Nanobody design against a translation elongation factor domain

The target is the translation elongation factor EFTu/EF1A C-terminal domain-containing protein from Xanthomonadaceae.

Target sequence: MNPDVAIEVRFKTPDEGGRTKSIKAQTYSCPMLIDEEGYDCRLLLKGDEILLGERYVIDVKFMNADLVLPKLFVDKAISLWEGKIIATGRILRIYS

Starting nanobody (VHH), numbered sequentially along the chain: QVQLVESGGGVVQPGRSLRLSCAASGSLSGIIELGWYRQAPGKQRELVASIIIYTGETNYADSVKGRFTISRDNSKNTMYLQMNSLKPEDTAVYYCYAFAYKYPGDPGSIYKLYWGQGTQVTVSS

Predicted starting complex, target first:
């Protein structure tokens, strides 16, 4: 799967209102919030464990890339949504 | 578009109760989730309670479980937060929110997050 962007992102701790458990998976799917609009995306984790409170660089694939990419630029603020904001970060790189 | 208007905030003594209301209007058919966030001075906005419209499943922050109850009155398009046994640490601006499909007639992978203007709750001894 060819990613659309890389993000630099931090998942909130439980005390910050984030998830209660870390994520260990090949992929993780959720909406990304961009200027209060949500777009389904897939985080390509490649089996790595994502610890809460730590910063990571993660490759991302959007379901509707053609609609999302024009809104993005390096350093654009983003959030991830799972019934609440669970992570915050920025666009680090846009591929192609 | 979804418009949200909160009411019911105020100043109360610890141990007392308040009920917040959130009246929703506009294009309500696409709403997936409704809920409450709060923001205390100098802190990040945090989830308080939410409800998934389709299933009725509720979620609460650990700090409010057993004290707060979220509910809905569909005939009035109004959501409520019953806040019992209030503590000084519950002092915050409370915002209702709606998470909805951006295009309810053609729902895809695009969503919109709507916020109310907020209502102040102050719990002081």
């Amino acid at each position: 799967m060819n990613p659309d962007v890389a993000i630099e992102v931090r998942f909130k701790t439980p005390d910050e209102g984030g998830r209660t458990k870390s994520i260990k998976a090949q992929t993780y799917s959720c909406p990304m919030l961009i200027d209060e609009e949500g777009y389904d995306c897939r985080l390509l984790l490649k089996g790595d464990e994502i610890l809460l409170g730590e910063r990571y660089v993660i490759d991302v694939k959007f379901m509707n890339a053609d609609l999302v990419l024009p809104k993005l630029f390096v350093d654009k603020a983003i959030s991830l949504w799972e019934g609440k904001i669970i992570a915050t970060g920025r666009i680090l790189r846009i591929y192609s | 578009q979804v418009q949200l208007v909160e009411s019911g905030g105020g100043v109360v003594q610890p141990g007392r109760s308040l009920r917040l209301s959130c009246a929703a209007s506009g294009s309500l058919s696409g709403i997936i989730e409704l809920g409450w966030y709060r923001q205390a001075p100098g802190k990040q906005r945090e989830l308080v309670a939410s409800i998934i419209i389709y299933t009725g499943e509720t979620n609460y922050a650990d700090s409010v479980k057993g004290r707060f109850t979220i509910s809905r009155d569909n005939s009035k398009n109004t959501m409520y937060l019953q806040m019992n046994s209030l503590k000084p640490e519950d002092t915050a601006v409370y915002y209702c929110y709606a998470f909805a499909y951006k295009y309810p007639g053609d729902p895809g992978s695009i969503y919109k997050l709507y916020w109310g203007q907020g209502t102040q709750v102050t719990v002081s001894s």

All structures and all effects of edits are computed predictions, not measurements.

1. The edit p.Phe99Leu changes a binder CDR3 residue that rests against target Pro31 and Trp81. The modelled interaction gets weaker, and the starting design remains the parent. The variant has no reliable placement on the target. Leucine is hydrophobic too, but probably cannot match a flat ring against proline and tryptophan.

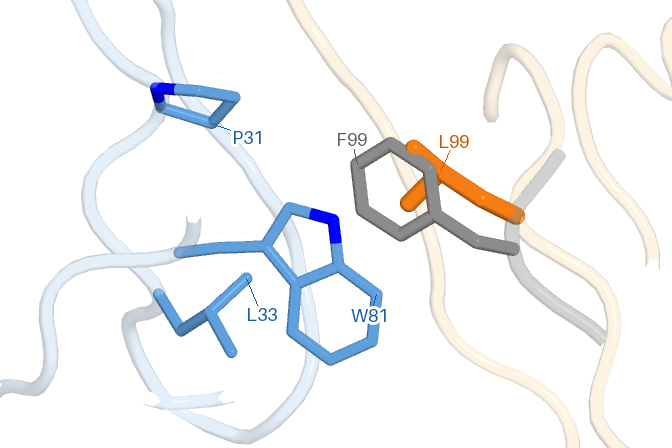
Close-up of p.Phe99Leu, with the old side chain gray, the new one orange, and target Pro31, Leu33 and Trp81 blue. These views use one predicted model apiece and draw its polar contacts as dashes; the description keeps to bonds found in a majority of the models.

2. This trial combines p.Glu33Asn + p.Phe99Thr + p.Lys102Leu. In the parent, CDR1 Glu33 grazes target Trp81 and Gly83, Phe99 meets target Pro31 and Trp81, and CDR3 Lys102 forms a salt bridge with target Glu37 while lying near the like-charged target Lys71. The modelled interaction weakens, and the edits are dropped. No dependable pose emerges. Losing the ring or the salt bridge could each contribute.

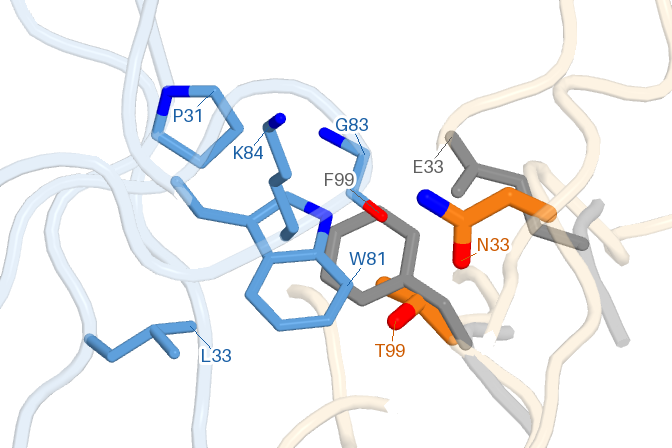
The edits p.Phe99Thr + p.Glu33Asn, with target Pro31, Leu33, Trp81, Gly83 and Lys84.

3. The edit p.Tyr111Phe removes a hydroxyl from CDR3. Binder Tyr111 lies against target Pro31, Gly38 and Asp40, pairs backbones with Gly38, and hydrogen-bonds to Asp40. The result is a weaker modelled interaction, so the parent stays. The pose becomes uncertain even with the ring retained, suggesting that the hydroxyl matters as a donor to the target's carboxylate.

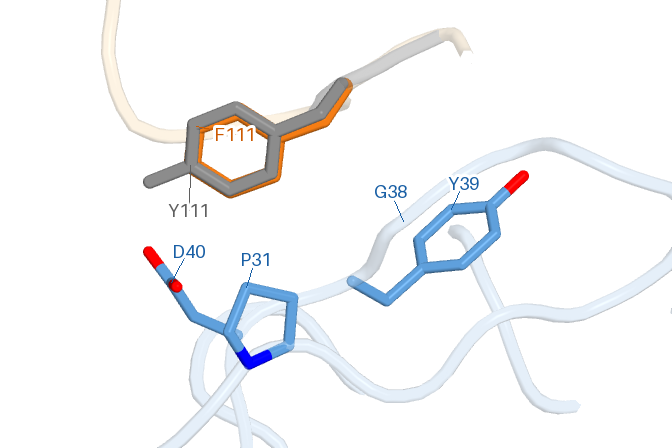
The edit p.Tyr111Phe beside target Pro31, Gly38, Tyr39 and Asp40.

4. With p.Phe99Ile, a branched side chain replaces the binder ring touching target Pro31 and Trp81. The modelled interaction gets weaker, and Phe99 is kept. The variant cannot be placed with confidence. As with leucine, hydrophobicity alone seems insufficient here.

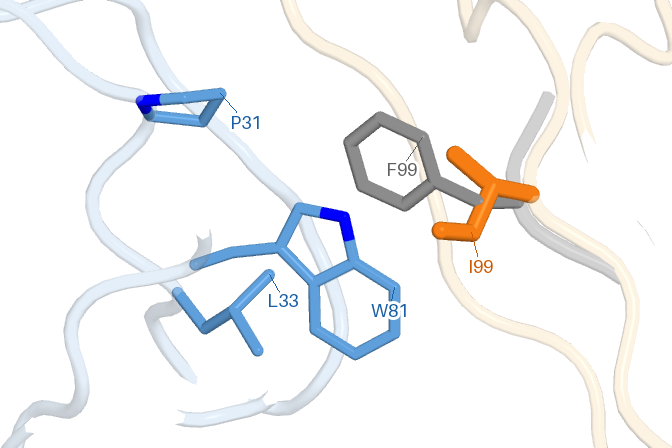
The p.Phe99Ile variant laid onto the parent's pose, with target Pro31, Leu33 and Trp81.

5. The edits are p.Glu33Ile + p.Tyr54Ala + p.Pro107Lys. Binder Glu33 only brushes target Trp81 and Gly83, while Tyr54 in CDR2 and Pro107 in CDR3 make no consistent contact. The modelled interaction gets stronger, and this variant becomes the parent. Ile33 settles against target Gly83, whereas Ala54 and Lys107 find no steady partner. Elsewhere, binder Tyr37 stops packing against target Lys84, and binder Tyr97 loses its hydrogen bond to the Gly83 backbone. A nonpolar residue may suit this patch better than a carboxylate, though no single edit can be credited.

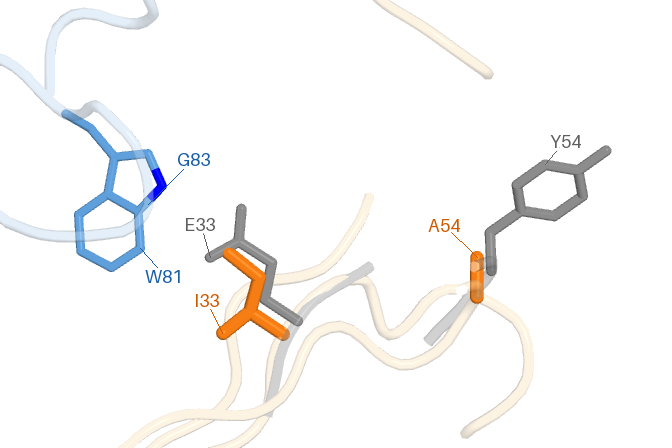
The edits p.Glu33Ile + p.Tyr54Ala, with target Trp81 and Gly83.

6. The edit p.Ile110Val shortens a CDR3 side chain that sits against target Tyr39 and Leu67. The modelled interaction is essentially unchanged, so the parent keeps Ile110. Valine still meets Tyr39 but no longer reaches Leu67, which suggests that the latter contact adds little here.

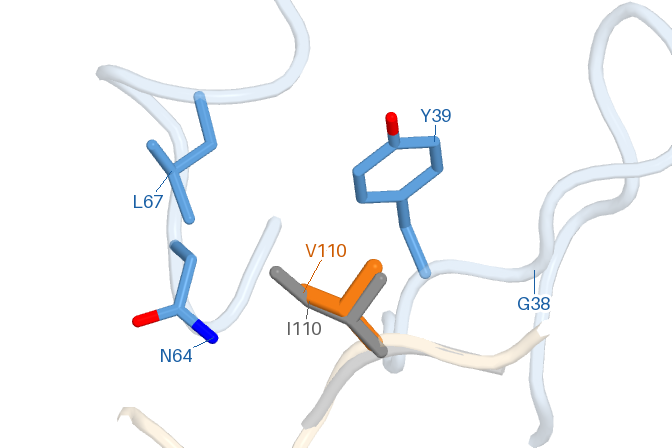
The edit p.Ile110Val among target Gly38, Tyr39, Asn64 and Leu67.

7. In p.Tyr111Leu, leucine replaces the binder tyrosine that covers target Pro31 and hydrogen-bonds to target Gly38 and Asp40. The modelled interaction becomes much weaker, and the edit is discarded. No trustworthy pose remains, plausibly because leucine offers neither a flat face for Pro31 nor a hydroxyl for Asp40.

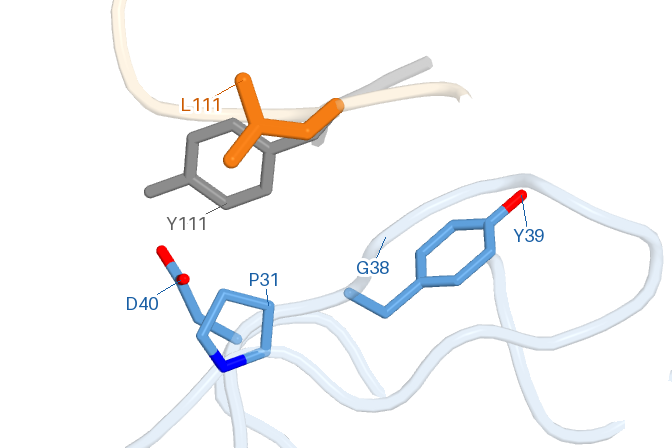
The edit p.Tyr111Leu, with target Pro31, Gly38, Tyr39 and Asp40.

8. The edit p.Gly105Thr adds a side chain at a CDR3 position with no lasting target contact. The modelled interaction strengthens, and Thr105 is carried forward. It nestles against target Asn64 and hydrogen-bonds to it. Binder Ile110 now touches Asn64 too, while binder Ser109 loses its backbone hydrogen bond with target Asp40. A short side chain with a hydroxyl likely suits the asparagine amide, and replacing glycine may also steady the loop.

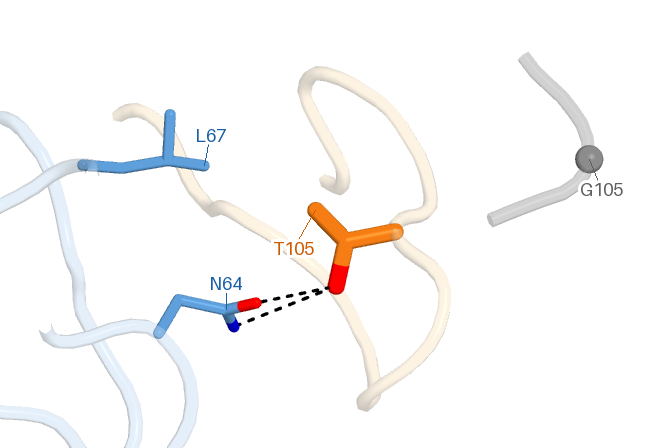
The edit p.Gly105Thr, with the old binder laid onto the new pose near target Asn64 and Leu67.

9. This trial makes p.Phe99Leu + p.Tyr103Gly + p.Ile110Thr, all in CDR3. In the current parent, Phe99 leans on target Trp81, Tyr103 skims target Leu67, and Ile110 contacts target Tyr39, Asn64 and Leu67. A far weaker modelled interaction follows, and the parent stands. The variant's placement is unresolved. Leu99 was already unfavorable alone in the starting design, and stripping nonpolar surface from the other positions may add to the loss.

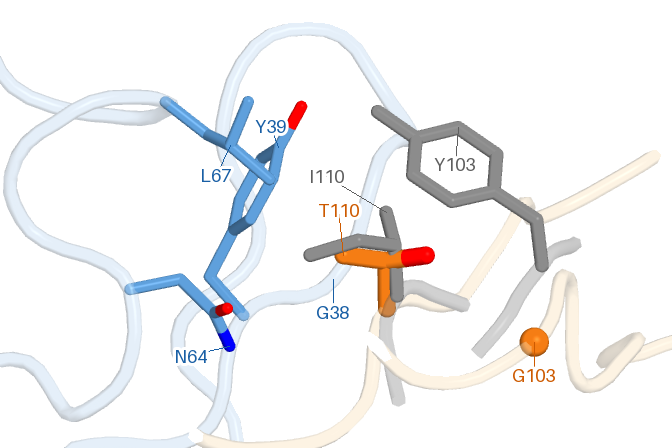
The edits p.Ile110Thr + p.Tyr103Gly, with target Gly38, Tyr39, Asn64 and Leu67.

10. The edits are p.Ile33His + p.Ser109Asp + p.Leu113Glu. Binder Ile33 touches target Gly83, and Ser109 lightly meets target Asp40 and Asn64. CDR3 Leu113 lies against target Glu36 and Trp81 and pairs backbones with Glu36. The modelled interaction gets weaker, so none is kept. His33 reaches both Trp81 and Gly83, Asp109 makes a backbone hydrogen bond to Asp40, and Glu113 holds Glu36 but loses Trp81. Binder Phe99 gains target Leu33, binder Lys112 forms a salt bridge with Glu36, and binder Ile110 leaves target Leu67. Placing carboxylates beside an acidic surface may outweigh the new contacts, but the edits cannot be separated.

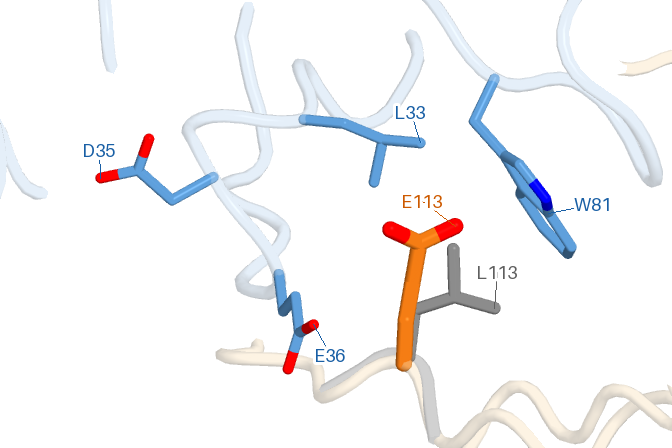
The edit p.Leu113Glu beside target Leu33, Asp35, Glu36 and Trp81.

11. The edit p.Tyr111His puts a different ring where the binder meets target Pro31, Gly38 and Asp40. The modelled interaction weakens sharply, and Tyr111 stays. There is no convincing pose to inspect. Histidine can form hydrogen bonds, but is probably too short to reach Asp40 as tyrosine does.

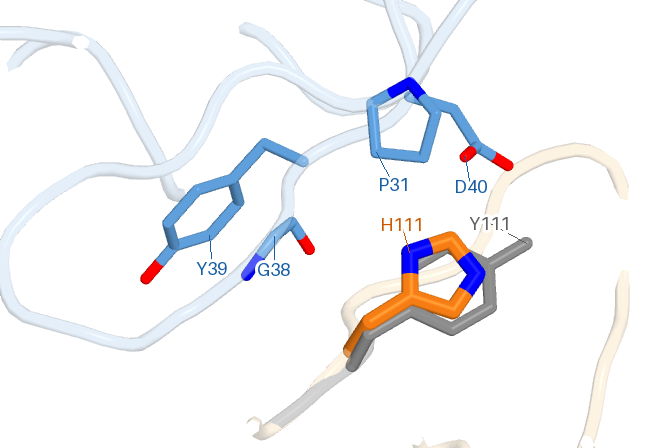
The edit p.Tyr111His, with target Pro31, Gly38, Tyr39 and Asp40.

12. With p.Phe99Arg, a long cation replaces the binder ring next to target Trp81. The modelled interaction is much weaker, leaving the parent in place. The binder finds no well-defined position. Arginine can stack on tryptophan, but here its charge and flexibility likely fit a nonpolar patch poorly.

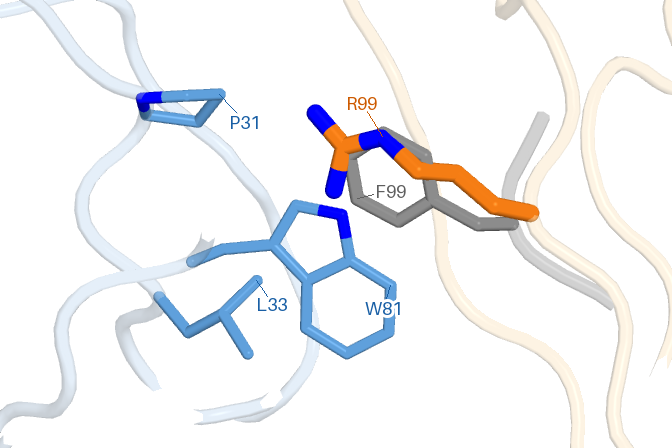
The p.Phe99Arg variant laid onto the parent's pose, with target Pro31, Leu33 and Trp81.

13. This trial joins p.Phe99Gly + p.Tyr103Pro + p.Leu113Gln. Binder Phe99 and Leu113 both touch target Trp81, Leu113 also engages target Glu36, and Tyr103 grazes target Leu67. The modelled interaction gets far weaker, and the edits are dropped. The pose is too uncertain to show new contacts. Removing hydrophobic cover from Trp81 is a plausible cause, and glycine and proline could also reshape CDR3.

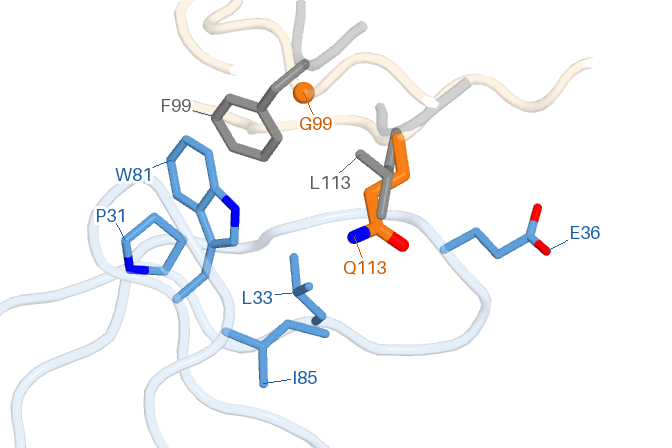
The edits p.Leu113Gln + p.Phe99Gly, with target Pro31, Leu33, Glu36, Trp81 and Ile85.

14. The edit p.Thr105Gln lengthens the binder side chain that touches and hydrogen-bonds to target Asn64. The modelled interaction weakens, so threonine remains. Gln105 has no stable contact, binder Ile110 loses target Asn64 and Leu67, and binder Lys102 comes near the like-charged target Lys71. Binder Ser109 regains its backbone bond with target Asp40. Glutamine may be too long and flexible for a spot that glycine cannot fill.

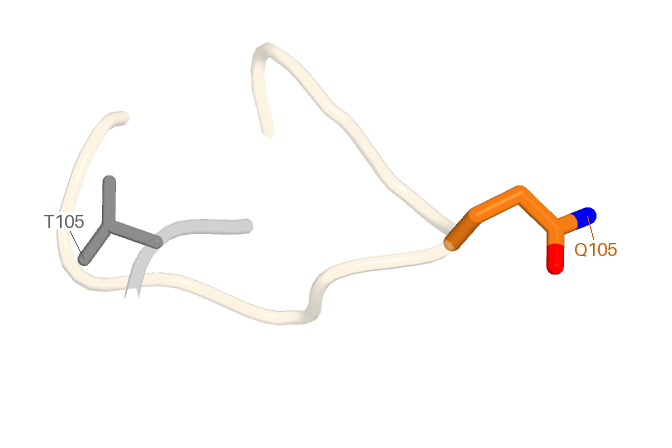
The edit p.Thr105Gln, with the old binder laid onto the new pose and no target residue near enough to draw.

15. The edits are p.Ile33Thr + p.Tyr103Ile + p.Tyr111Gly. Binder Ile33 rests on target Gly83, Tyr103 brushes target Leu67, and Tyr111 engages target Pro31, Gly38 and Asp40. The modelled interaction comes out much weaker, and the parent is retained. No reliable arrangement is predicted. Earlier single edits make the loss of Tyr111 the leading suspect, although this trial does not isolate it.

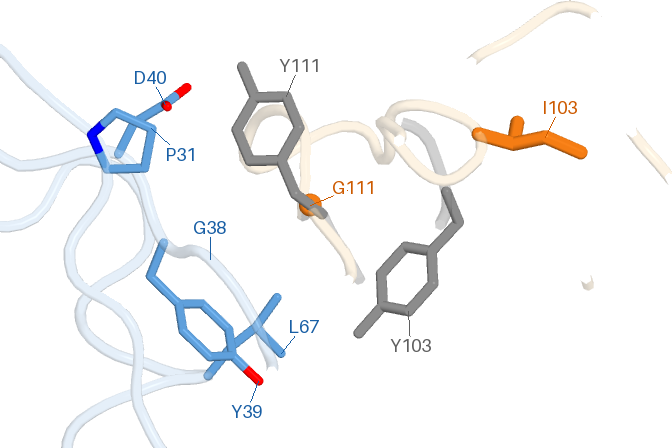
The edits p.Tyr111Gly + p.Tyr103Ile, with target Pro31, Gly38, Tyr39, Asp40 and Leu67.

16. The edit p.Ile110Val is made on the parent carrying Thr105, where Ile110 contacts target Tyr39, Asn64 and Leu67. The modelled interaction gets stronger, and the edit is kept. Val110 touches only Tyr39, so the contacts do not explain the gain. The same edit was neutral in trial 6, suggesting that its effect depends on Thr105.

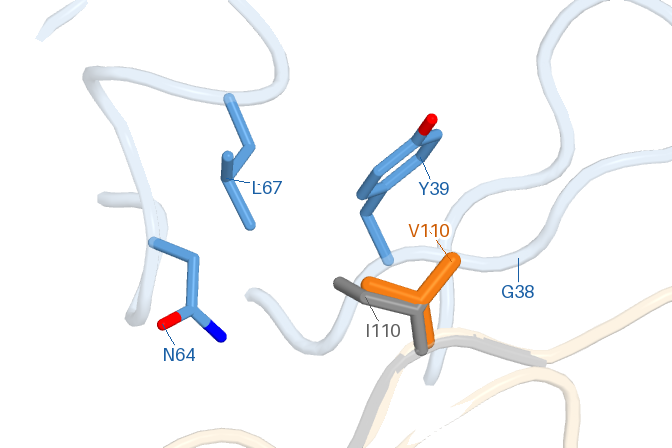
The edit p.Ile110Val, with target Gly38, Tyr39, Asn64 and Leu67.

The best design comes from trial 16 and carries p.Glu33Ile + p.Tyr54Ala + p.Gly105Thr + p.Pro107Lys + p.Ile110Val. Its modelled interaction is far stronger than that of the starting design, and its interface is predicted with moderate confidence.

Final sequence: QVQLVESGGGVVQPGRSLRLSCAASGSLSGIIILGWYRQAPGKQRELVASIIIATGETNYADSVKGRFTISRDNSKNTMYLQMNSLKPEDTAVYYCYAFAYKYPTDKGSVYKLYWGQGTQVTVSS

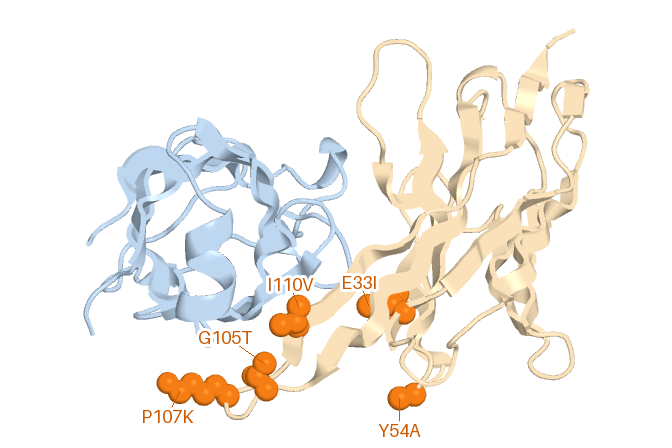
The whole final complex, with the target pale blue, the binder pale orange, and side chains that differ from the start as orange spheres.

Against this target, the predictions favor a CDR3 anchored by aromatic residues: Phe99 against target Trp81, and Tyr111 across target Pro31 and Gly38 with a hydrogen bond to Asp40. They also favor a compact polar threonine at binder position 105 for target Asn64 and, alongside it, a small hydrophobic valine at 110 for target Tyr39.

Other contacts in the best design are not tested singly. Binder Ile33 meets target Gly83, Lys102 pairs with target Glu37, Lys107 rests on target Met63, and Leu113 engages target Glu36 and Trp81. Binder Tyr97 holds target Trp81 and Gly83, while framework Tyr37 and Leu47 meet target Ile85 and Lys84, respectively.

The predictions disfavor aliphatic or positively charged replacements for binder Phe99, even conservative changes to Tyr111, and glycine or glutamine at 105. More tentatively, they argue against adding acidic side chains opposite target Glu36 and Asp40.